# Side-chain swaps in a minibinder for an ADP ribosyltransferase domain

The target is an ADP ribosyltransferase domain-containing protein from Actinopolyspora mortivallis, or possibly a single domain of it.

Target sequence: MALRRYVGEDASTINDTLRNGDAFDREYMSREVEHLRNALDNMPTPENPVVYRDLHVAPENLSKLLDRYVPGETVTEPGFTSASKDLPPEMFGDQPGFERVRMIIDEPKNAVDLEKLNPDEREVLWKNDHRFAVDEVTRDSDGNLKIRLTDVGQKGE

Starting minibinder, 63 residues: MSEFESVRALAFYQADKEYDKYEAARKADPSLPSSKVVELDILGTPVTVELDLDENEITITFN

The predicted pose of the binder on its target:
Amino acid sequence: MALRRYVGEDASTINDTLRNGDAFDREYMSREVEHLRNALDNMPTPENPVVYRDLHVAPENLSKLLDRYVPGETVTEPGFTSASKDLPPEMFGDQPGFERVRMIIDEPKNAVDLEKLNPDEREVLWKNDHRFAVDEVTRDSDGNLKIRLTDVGQKGE
Amino acid sequence: MSEFESVRALAFYQADKEYDKYEAARKADPSLPSSKVVELDILGTPVTVELDLDENEITITFN
Repeated sequence: MALRRYVGEDASTINDTLRNGDAFDREYMSREVEHLRNALDNMPTPENPVVYRDLHVAPENLSKLLDRYVPGETVTEPGFTSASKDLPPEMFGDQPGFERVRMIIDEPKNAVDLEKLNPDEREVLWKNDHRFAVDEVTRDSDGNLKIRLTDVGQKGE
Repeated sequence: MSEFESVRALAFYQADKEYDKYEAARKADPSLPSSKVVELDILGTPVTVELDLDENEITITFN
């Protein structure tokens, strides 16, 4: 069986819809969200004590990020959060003019391990609406933003 | 069908990631082909993902 998916200017991924969509867009996507949530229940738990999520953030979006990620607070991520078992080999990437952010996520006990699906990625994934405690927000000597998080649990749990 | 729904959901998630990854690679190296084939194993189901950057299309085949 073959299925086709158009990826154009009008198409949105599940995560783009969850993070940026309005209520109509999210309702339209709700069945796909539930299917992906259920699929993750079939996946093993990672054994890693820490995982990493590296982002390039446009300068105009940095203040919004920092308003959400406040030490001592809990953040709910509306999308499915992806992280890597490995430190990425390059933190700077090829995104000039973007702020570099490394999220260091301790005890990913509620993530699932996707490595067997795609070994090249060494990926872990949380269901959407997962909550993370913000332990620390710092800058390193190169100006990179580092945010230390701890896996808490699902929204409403 | 709930087992197939799980395979389908994971395949779409992985396919979107593979598309974004290849799009970034081709931006950095325009000599790469406009299309790519990725082979995945989703919960024991072989899945073929065909990426077509010129047509902005992903084709997922469940084998």

The site has two parts. Target residues M1 to V7 offer an exposed backbone edge, which pairs with the binder's third strand. Beside it, the binder's first helix lies across target H35, L36 and A39 and reaches toward L117, L125 and the acidic pair E121 and E123.

All structures are computed, and every statement about binding is a prediction from the modelled interface, not a measurement. Each mutant is built on, and compared with, the best design so far, called the working design.

## F62Y

The prediction suggests that F62Y leaves affinity for the target lower. Binder F62, near the end of the third strand, forms a backbone hydrogen bond with target M1 and rests its ring against M1 and L3. Tyrosine only grazes M1, and binder F4, R8 and F12 also lose packing on the target strand. The added hydroxyl may be hard to accommodate in this nonpolar corner. F62 stays.

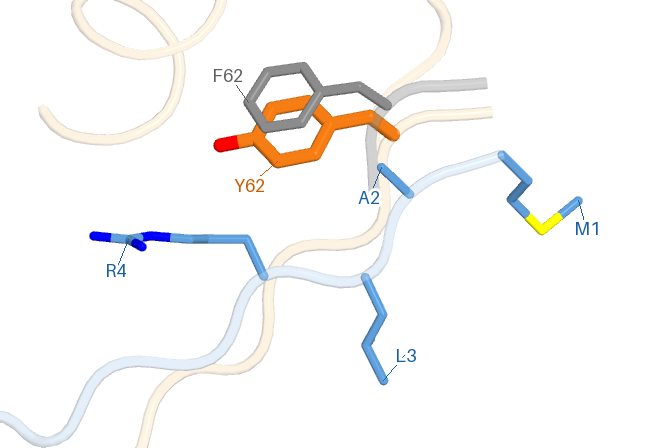
F62Y, with the old side chain in gray, the new one in orange, and target M1, A2, L3 and R4 in blue. Throughout, dashed lines are the polar contacts of just the one model drawn; a bond that most other predictions lack is treated as absent in the text.

## F4Y, Y13I, K21P and E57A

For F4Y, Y13I, K21P and E57A together, the computed verdict is a large loss. In the working design, binder F4 touches target M1, binder Y13 sits among target L36, E123 and L125, binder K21 pairs with target E121, and binder E57 makes little contact. The mutant cannot be placed reliably on the target. Proline could disrupt the helix and isoleucine could underfill the tyrosine site, but their effects cannot be separated. None of the swaps is kept.

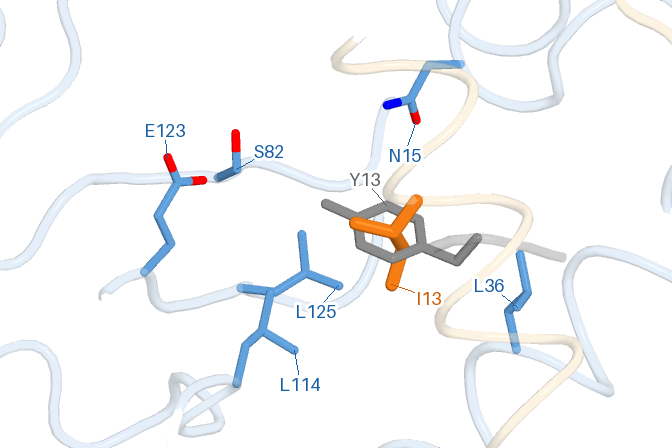
Y13I beside target L36, E123 and L125.

## Y13N

Predicted affinity for the Y13N mutant goes down. Binder Y13 lays its ring against target L36 and L125 and hydrogen-bonds to E123. With asparagine, no dependable binding arrangement emerges. A small amide can form hydrogen bonds, but it probably lacks the reach and nonpolar surface this pocket needs. The swap is dropped.

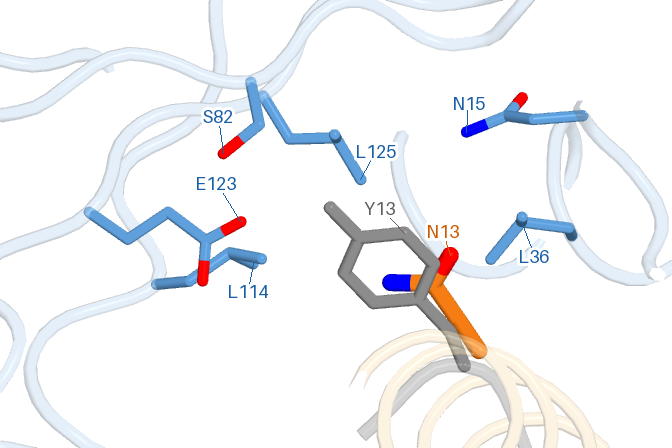
Y13N among target N15, L36, E123 and L125.

## E55Q

E55Q is expected to make the binder neither tighter nor looser than the working design. Both side chains merely brush target Y6 from a binder loop, so the charge here appears to matter little. Binder D16 loses its packing against target R5 at no evident cost. E55 stays.

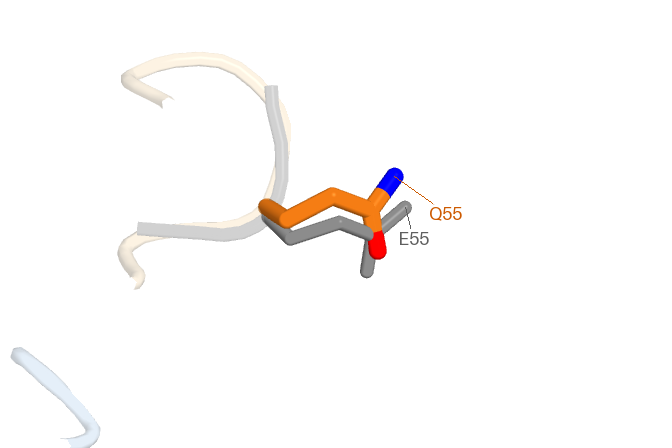
E55Q, with no target residue near enough to be drawn.

## Y19F

It would seem that Y19F leaves modelled affinity where it was. Either ring extends from the binder helix to lie against target V7. The contact presumably depends on the aromatic surface, with the hydroxyl contributing little. The working design is unchanged.

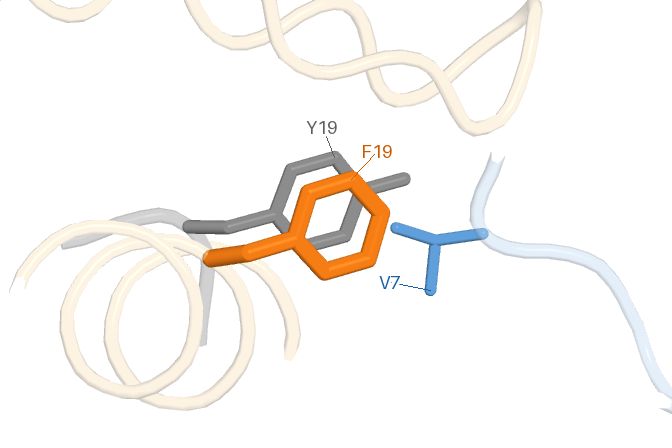
Y19F next to target V7.

## Y13W

The computed verdict on Y13W is a gain. Like tyrosine, tryptophan contacts target L36 and L125 and hydrogen-bonds to E123. It gives up packing against E123 but reaches target I14, N15 and F80. The larger indole probably fills more of the pocket while still offering a hydrogen-bond donor. Y13W enters the working design.

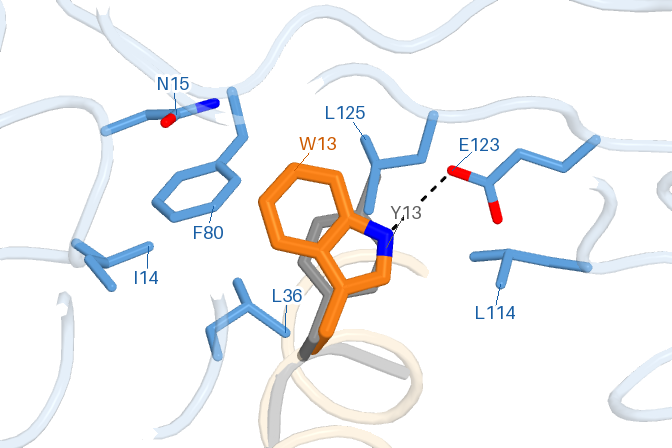
Y13W among target I14, N15, L36, F80, E123 and L125.

## I60W

Predicted affinity for the I60W mutant falls. Binder I60, in the third strand, forms a backbone hydrogen bond with target L3. Tryptophan holds no lasting contact, and binder R8, F12 and Q14 lose contacts with target L3, R5 and E123, respectively. The fused rings may fit poorly here, showing how a side chain can disturb a bond made by the backbone. I60 stays.

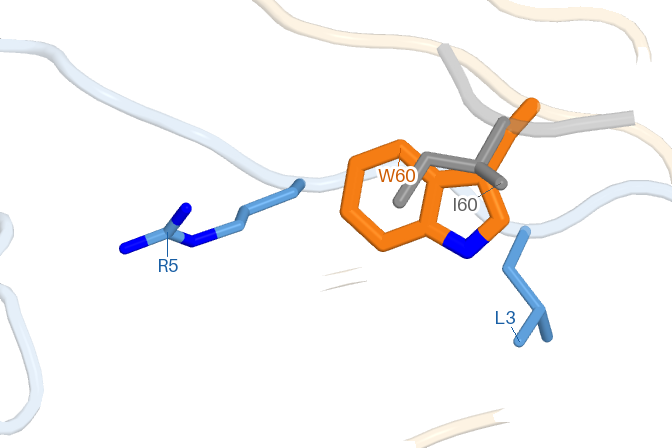
I60W beside target L3 and R5.

## E57I

E57I likely leaves predicted binding neither tighter nor looser. In the working design, E57 on the binder's third strand forms a salt bridge with target R4. Isoleucine surrenders that bridge and leans against target Y6 instead. The two interactions may be of similar worth, and the swap is not adopted.

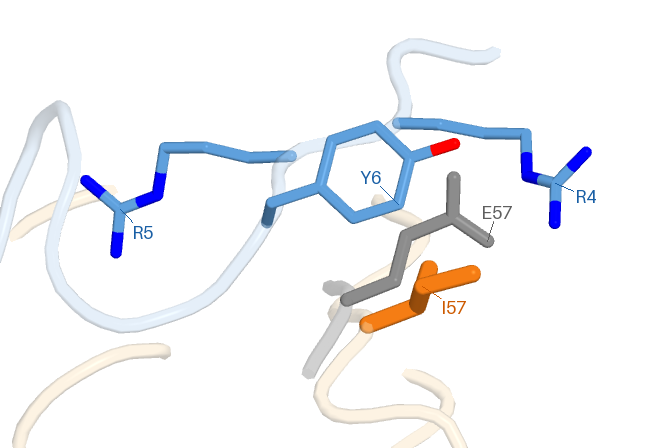
E57I alongside target R4, R5 and Y6.

## Q14D

It would seem that Q14D leaves computed affinity far lower. Q14, on the binder helix, hydrogen-bonds to target E123, whereas aspartate only skims target L117. Neighbouring binder W13 also loses its bond to target E123 and its contact with I14. Replacing a donor with a negative charge so near a glutamate probably causes repulsion that unsettles the adjacent pocket. Q14 stays.

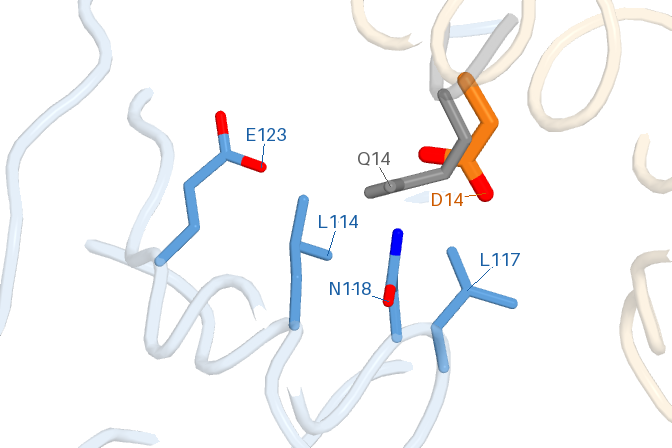
Q14D near target L114, L117, N118 and E123.

## I60Y

For I60Y, the modelled verdict is neutral. Tyrosine preserves the backbone bond to target L3, packs against that residue and hydrogen-bonds to target R5. The binder helix gains contacts with target E32, H35 and M43 but loses others, including the bond from binder Q14 to target E123. These changes apparently cancel, so I60 stays. The result suggests that tryptophan's difficulty here lies in its size or shape, since a single ring is tolerated.

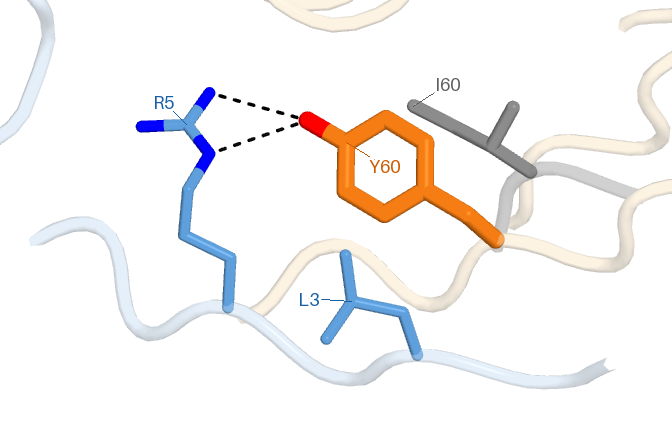
I60Y beside target L3 and R5.

## L10A

Predicted affinity for the L10A mutant drops sharply. L10 projects from the binder helix to span target A39 and L117, and with alanine no credible complex is found. Trimming leucine to a methyl group probably leaves a hollow in a hydrophobic patch that anchors the helix. L10 stays.

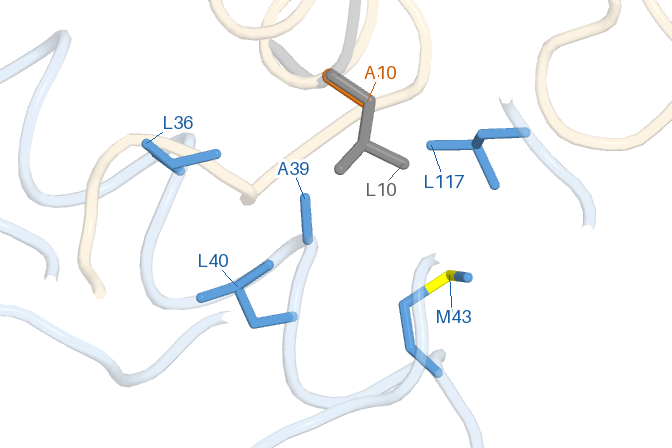
L10A laid onto the working design's pose, among target L36, A39, L40, M43 and L117.

## F12L, E57D, I58V and F62H

Together, F12L, E57D, I58V and F62H are expected to make a looser binder than the working design. Binder L12 still contacts target L3 and R5, and binder D57 retains the salt bridge to target R4 while touching Y6. Binder V58 and H62 keep their backbone bonds, but the first loses packing on target V7 and the second on target M1 and L3. Thinner packing along the strand is a plausible cause, though no swap is isolated. All four are dropped.

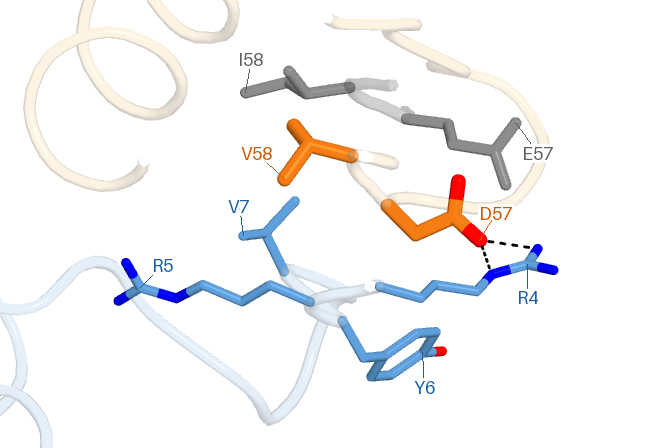
I58V and E57D opposite target R4, R5, Y6 and V7.

## S6Q

The prediction suggests that S6Q leaves affinity higher. Serine, early in the binder helix, simply rests against target A39. Glutamine keeps that contact and adds a hydrogen bond to the A39 backbone, probably because its longer side chain can reach the carbonyl. Elsewhere, binder L10 gains target M43 and binder F12 gains target E32, while a few other helix contacts lapse, so the new bond may be only part of the explanation. S6Q joins Y13W in the working design.

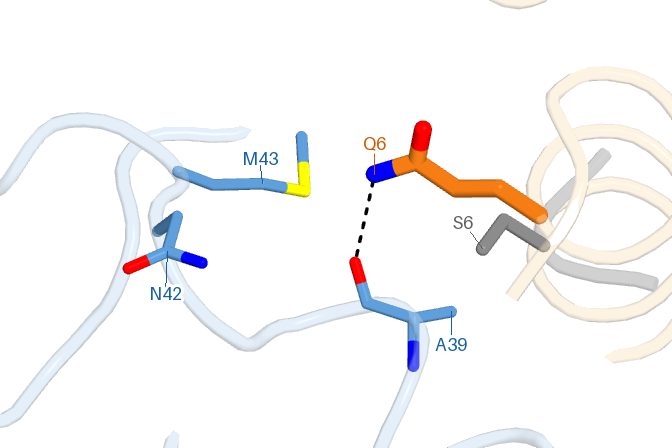
S6Q near target A39, N42 and M43.

## A9I, L43Q, N56F and E57R

The computed verdict on A9I, L43Q, N56F and E57R is a large loss. Binder I9 adds contact with target L36, binder F56 adds target E9, and binder loop position 43 remains peripheral. Binder R57 touches target Y6 but puts a positive charge beside target R4, where there was a salt bridge. Binder W13 also loses its bond to target E123. Repulsion and crowding beneath the helix could both contribute, and the set is discarded.

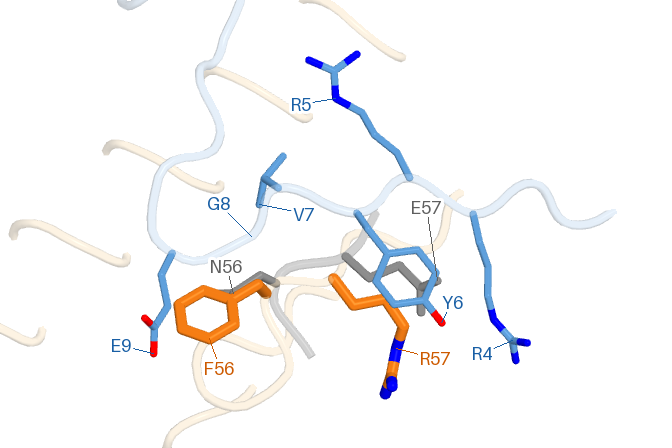
N56F and E57R along target R4, Y6, V7 and E9.

## A9Q

Predicted affinity for the A9Q mutant goes down steeply. Binder A9 sits against target H35. Glutamine touches both H35 and A39, and contacts appear around target L117, N118 and E121. However, binder R8 loses its salt bridge to target E32, and binder F12 and D16 part from target E32 and T13. The larger residue may wedge the helices out of their close fit, as isoleucine may in the previous mutant. A9 stays.

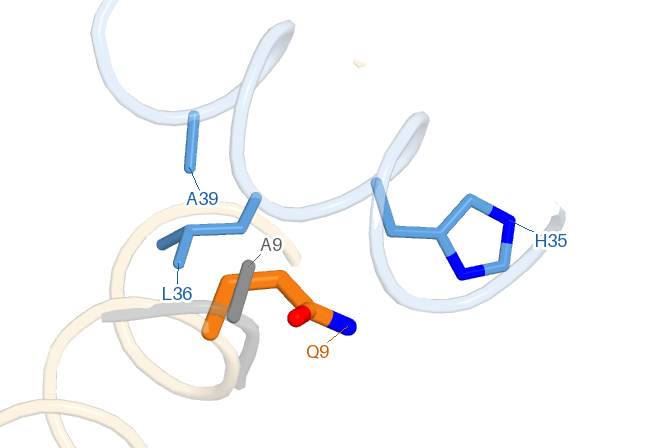
A9Q against target H35, L36 and A39.

## L10K, K17T, N56M and I58P

L10K, K17T, N56M and I58P together are predicted to make a much looser binder. The mutant has no trustworthy bound structure, so only the old contacts offer clues. Binder L10 lies among nonpolar target A39, M43 and L117, an awkward place for a charge. Binder K17 bonds to target S82, E121 and E123, and binder N56 and I58 pair with the backbone of target V7 and R5. Threonine cannot form salt bridges, and proline lacks a backbone NH for strand pairing. Any of these could matter, and none is kept.

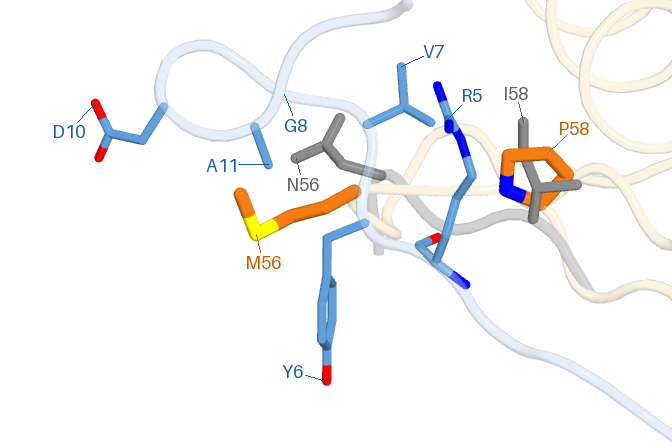
N56M and I58P laid onto the working design's pose, beside target R5, Y6, V7 and G8.

## Q6E

It would seem that Q6E leaves modelled affinity lower. Glutamate packs against target N38 and A39 and hydrogen-bonds to N42, but the bond to the A39 backbone disappears. Binder M1 also loses its contacts with target N38 and A39. A carboxylate cannot donate a hydrogen bond to a carbonyl, which supports the idea that this position needs a donor as well as length. Q6 stays.

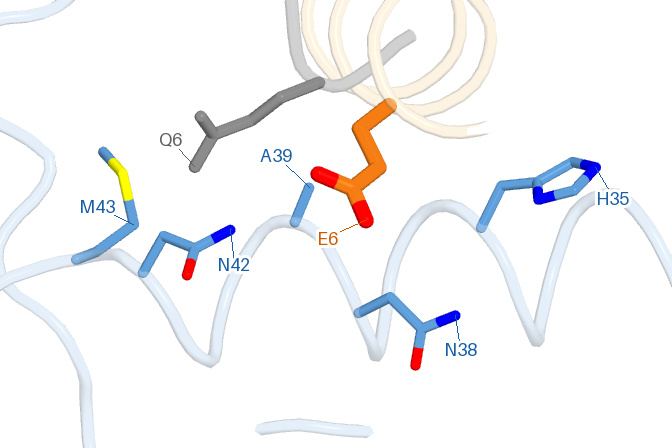
Q6E near target N38, A39 and N42.

## W13Y, A24E, A25R and N56D

For W13Y, A24E, A25R and N56D, the computed verdict is a gain. Binder Y13 gives up target N15 and F80 but retains L36, L125 and the bond to E123. Binder D56 keeps the backbone bond to target V7 and adds contact with G8. Binder E24 and R25 make no persistent target contact, though they might influence the helix itself. Since tryptophan was favored over tyrosine as a single swap, the contacts do not readily explain this result. All four swaps are carried forward, with none credited individually.

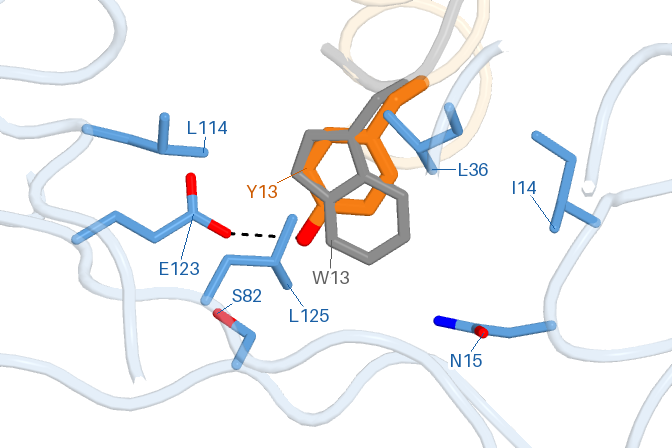
W13Y among target I14, N15, L36, E123 and L125.

## The design carrying S6Q, A24E, A25R and N56D

This last mutant is the best overall. Its interface is modelled with confidence, and it is predicted to bind far better than the starting design.

Final sequence: MSEFEQVRALAFYQADKEYDKYEERRKADPSLPSSKVVELDILGTPVTVELDLDEDEITITFN

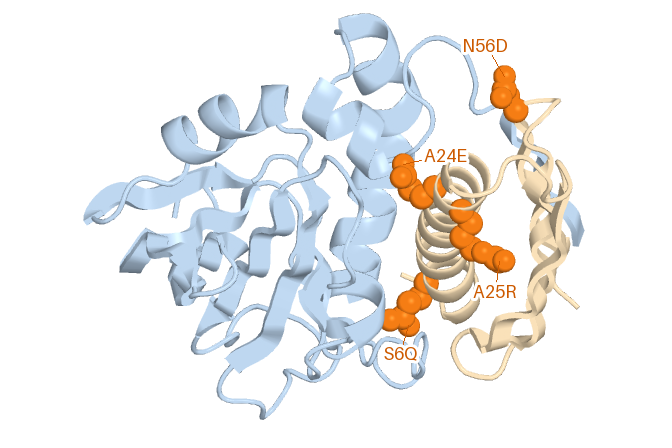
The whole final complex, with the target in pale blue, the binder in pale orange and side chains that differ from the start as orange spheres.

## What the target wants from a binder

Along the binder helix, the predictions favor a long hydrogen-bond donor at position 6, a small residue at 9, leucine's nonpolar bulk at 10, and tyrosine or tryptophan at 13. Glutamine at 14 and lysine at 17 complement the acidic patch around target E123, although the lysine is never tested alone.

Along the third strand, they favor unbroken backbone pairing through binder positions 56, 58, 60 and 62, with isoleucine or tyrosine at 60, phenylalanine at 62 and probably isoleucine at 58. Binder positions 19, 55 and 57 allow some freedom.

The swaps to avoid in the binder are acids at 6 or 14, bulk at 9, small side chains at 10 or 13, tryptophan at 60 and tyrosine at 62. Prolines in the helix or strand and a positive charge beside target R4 are also suspect, though that evidence comes only from combined swaps.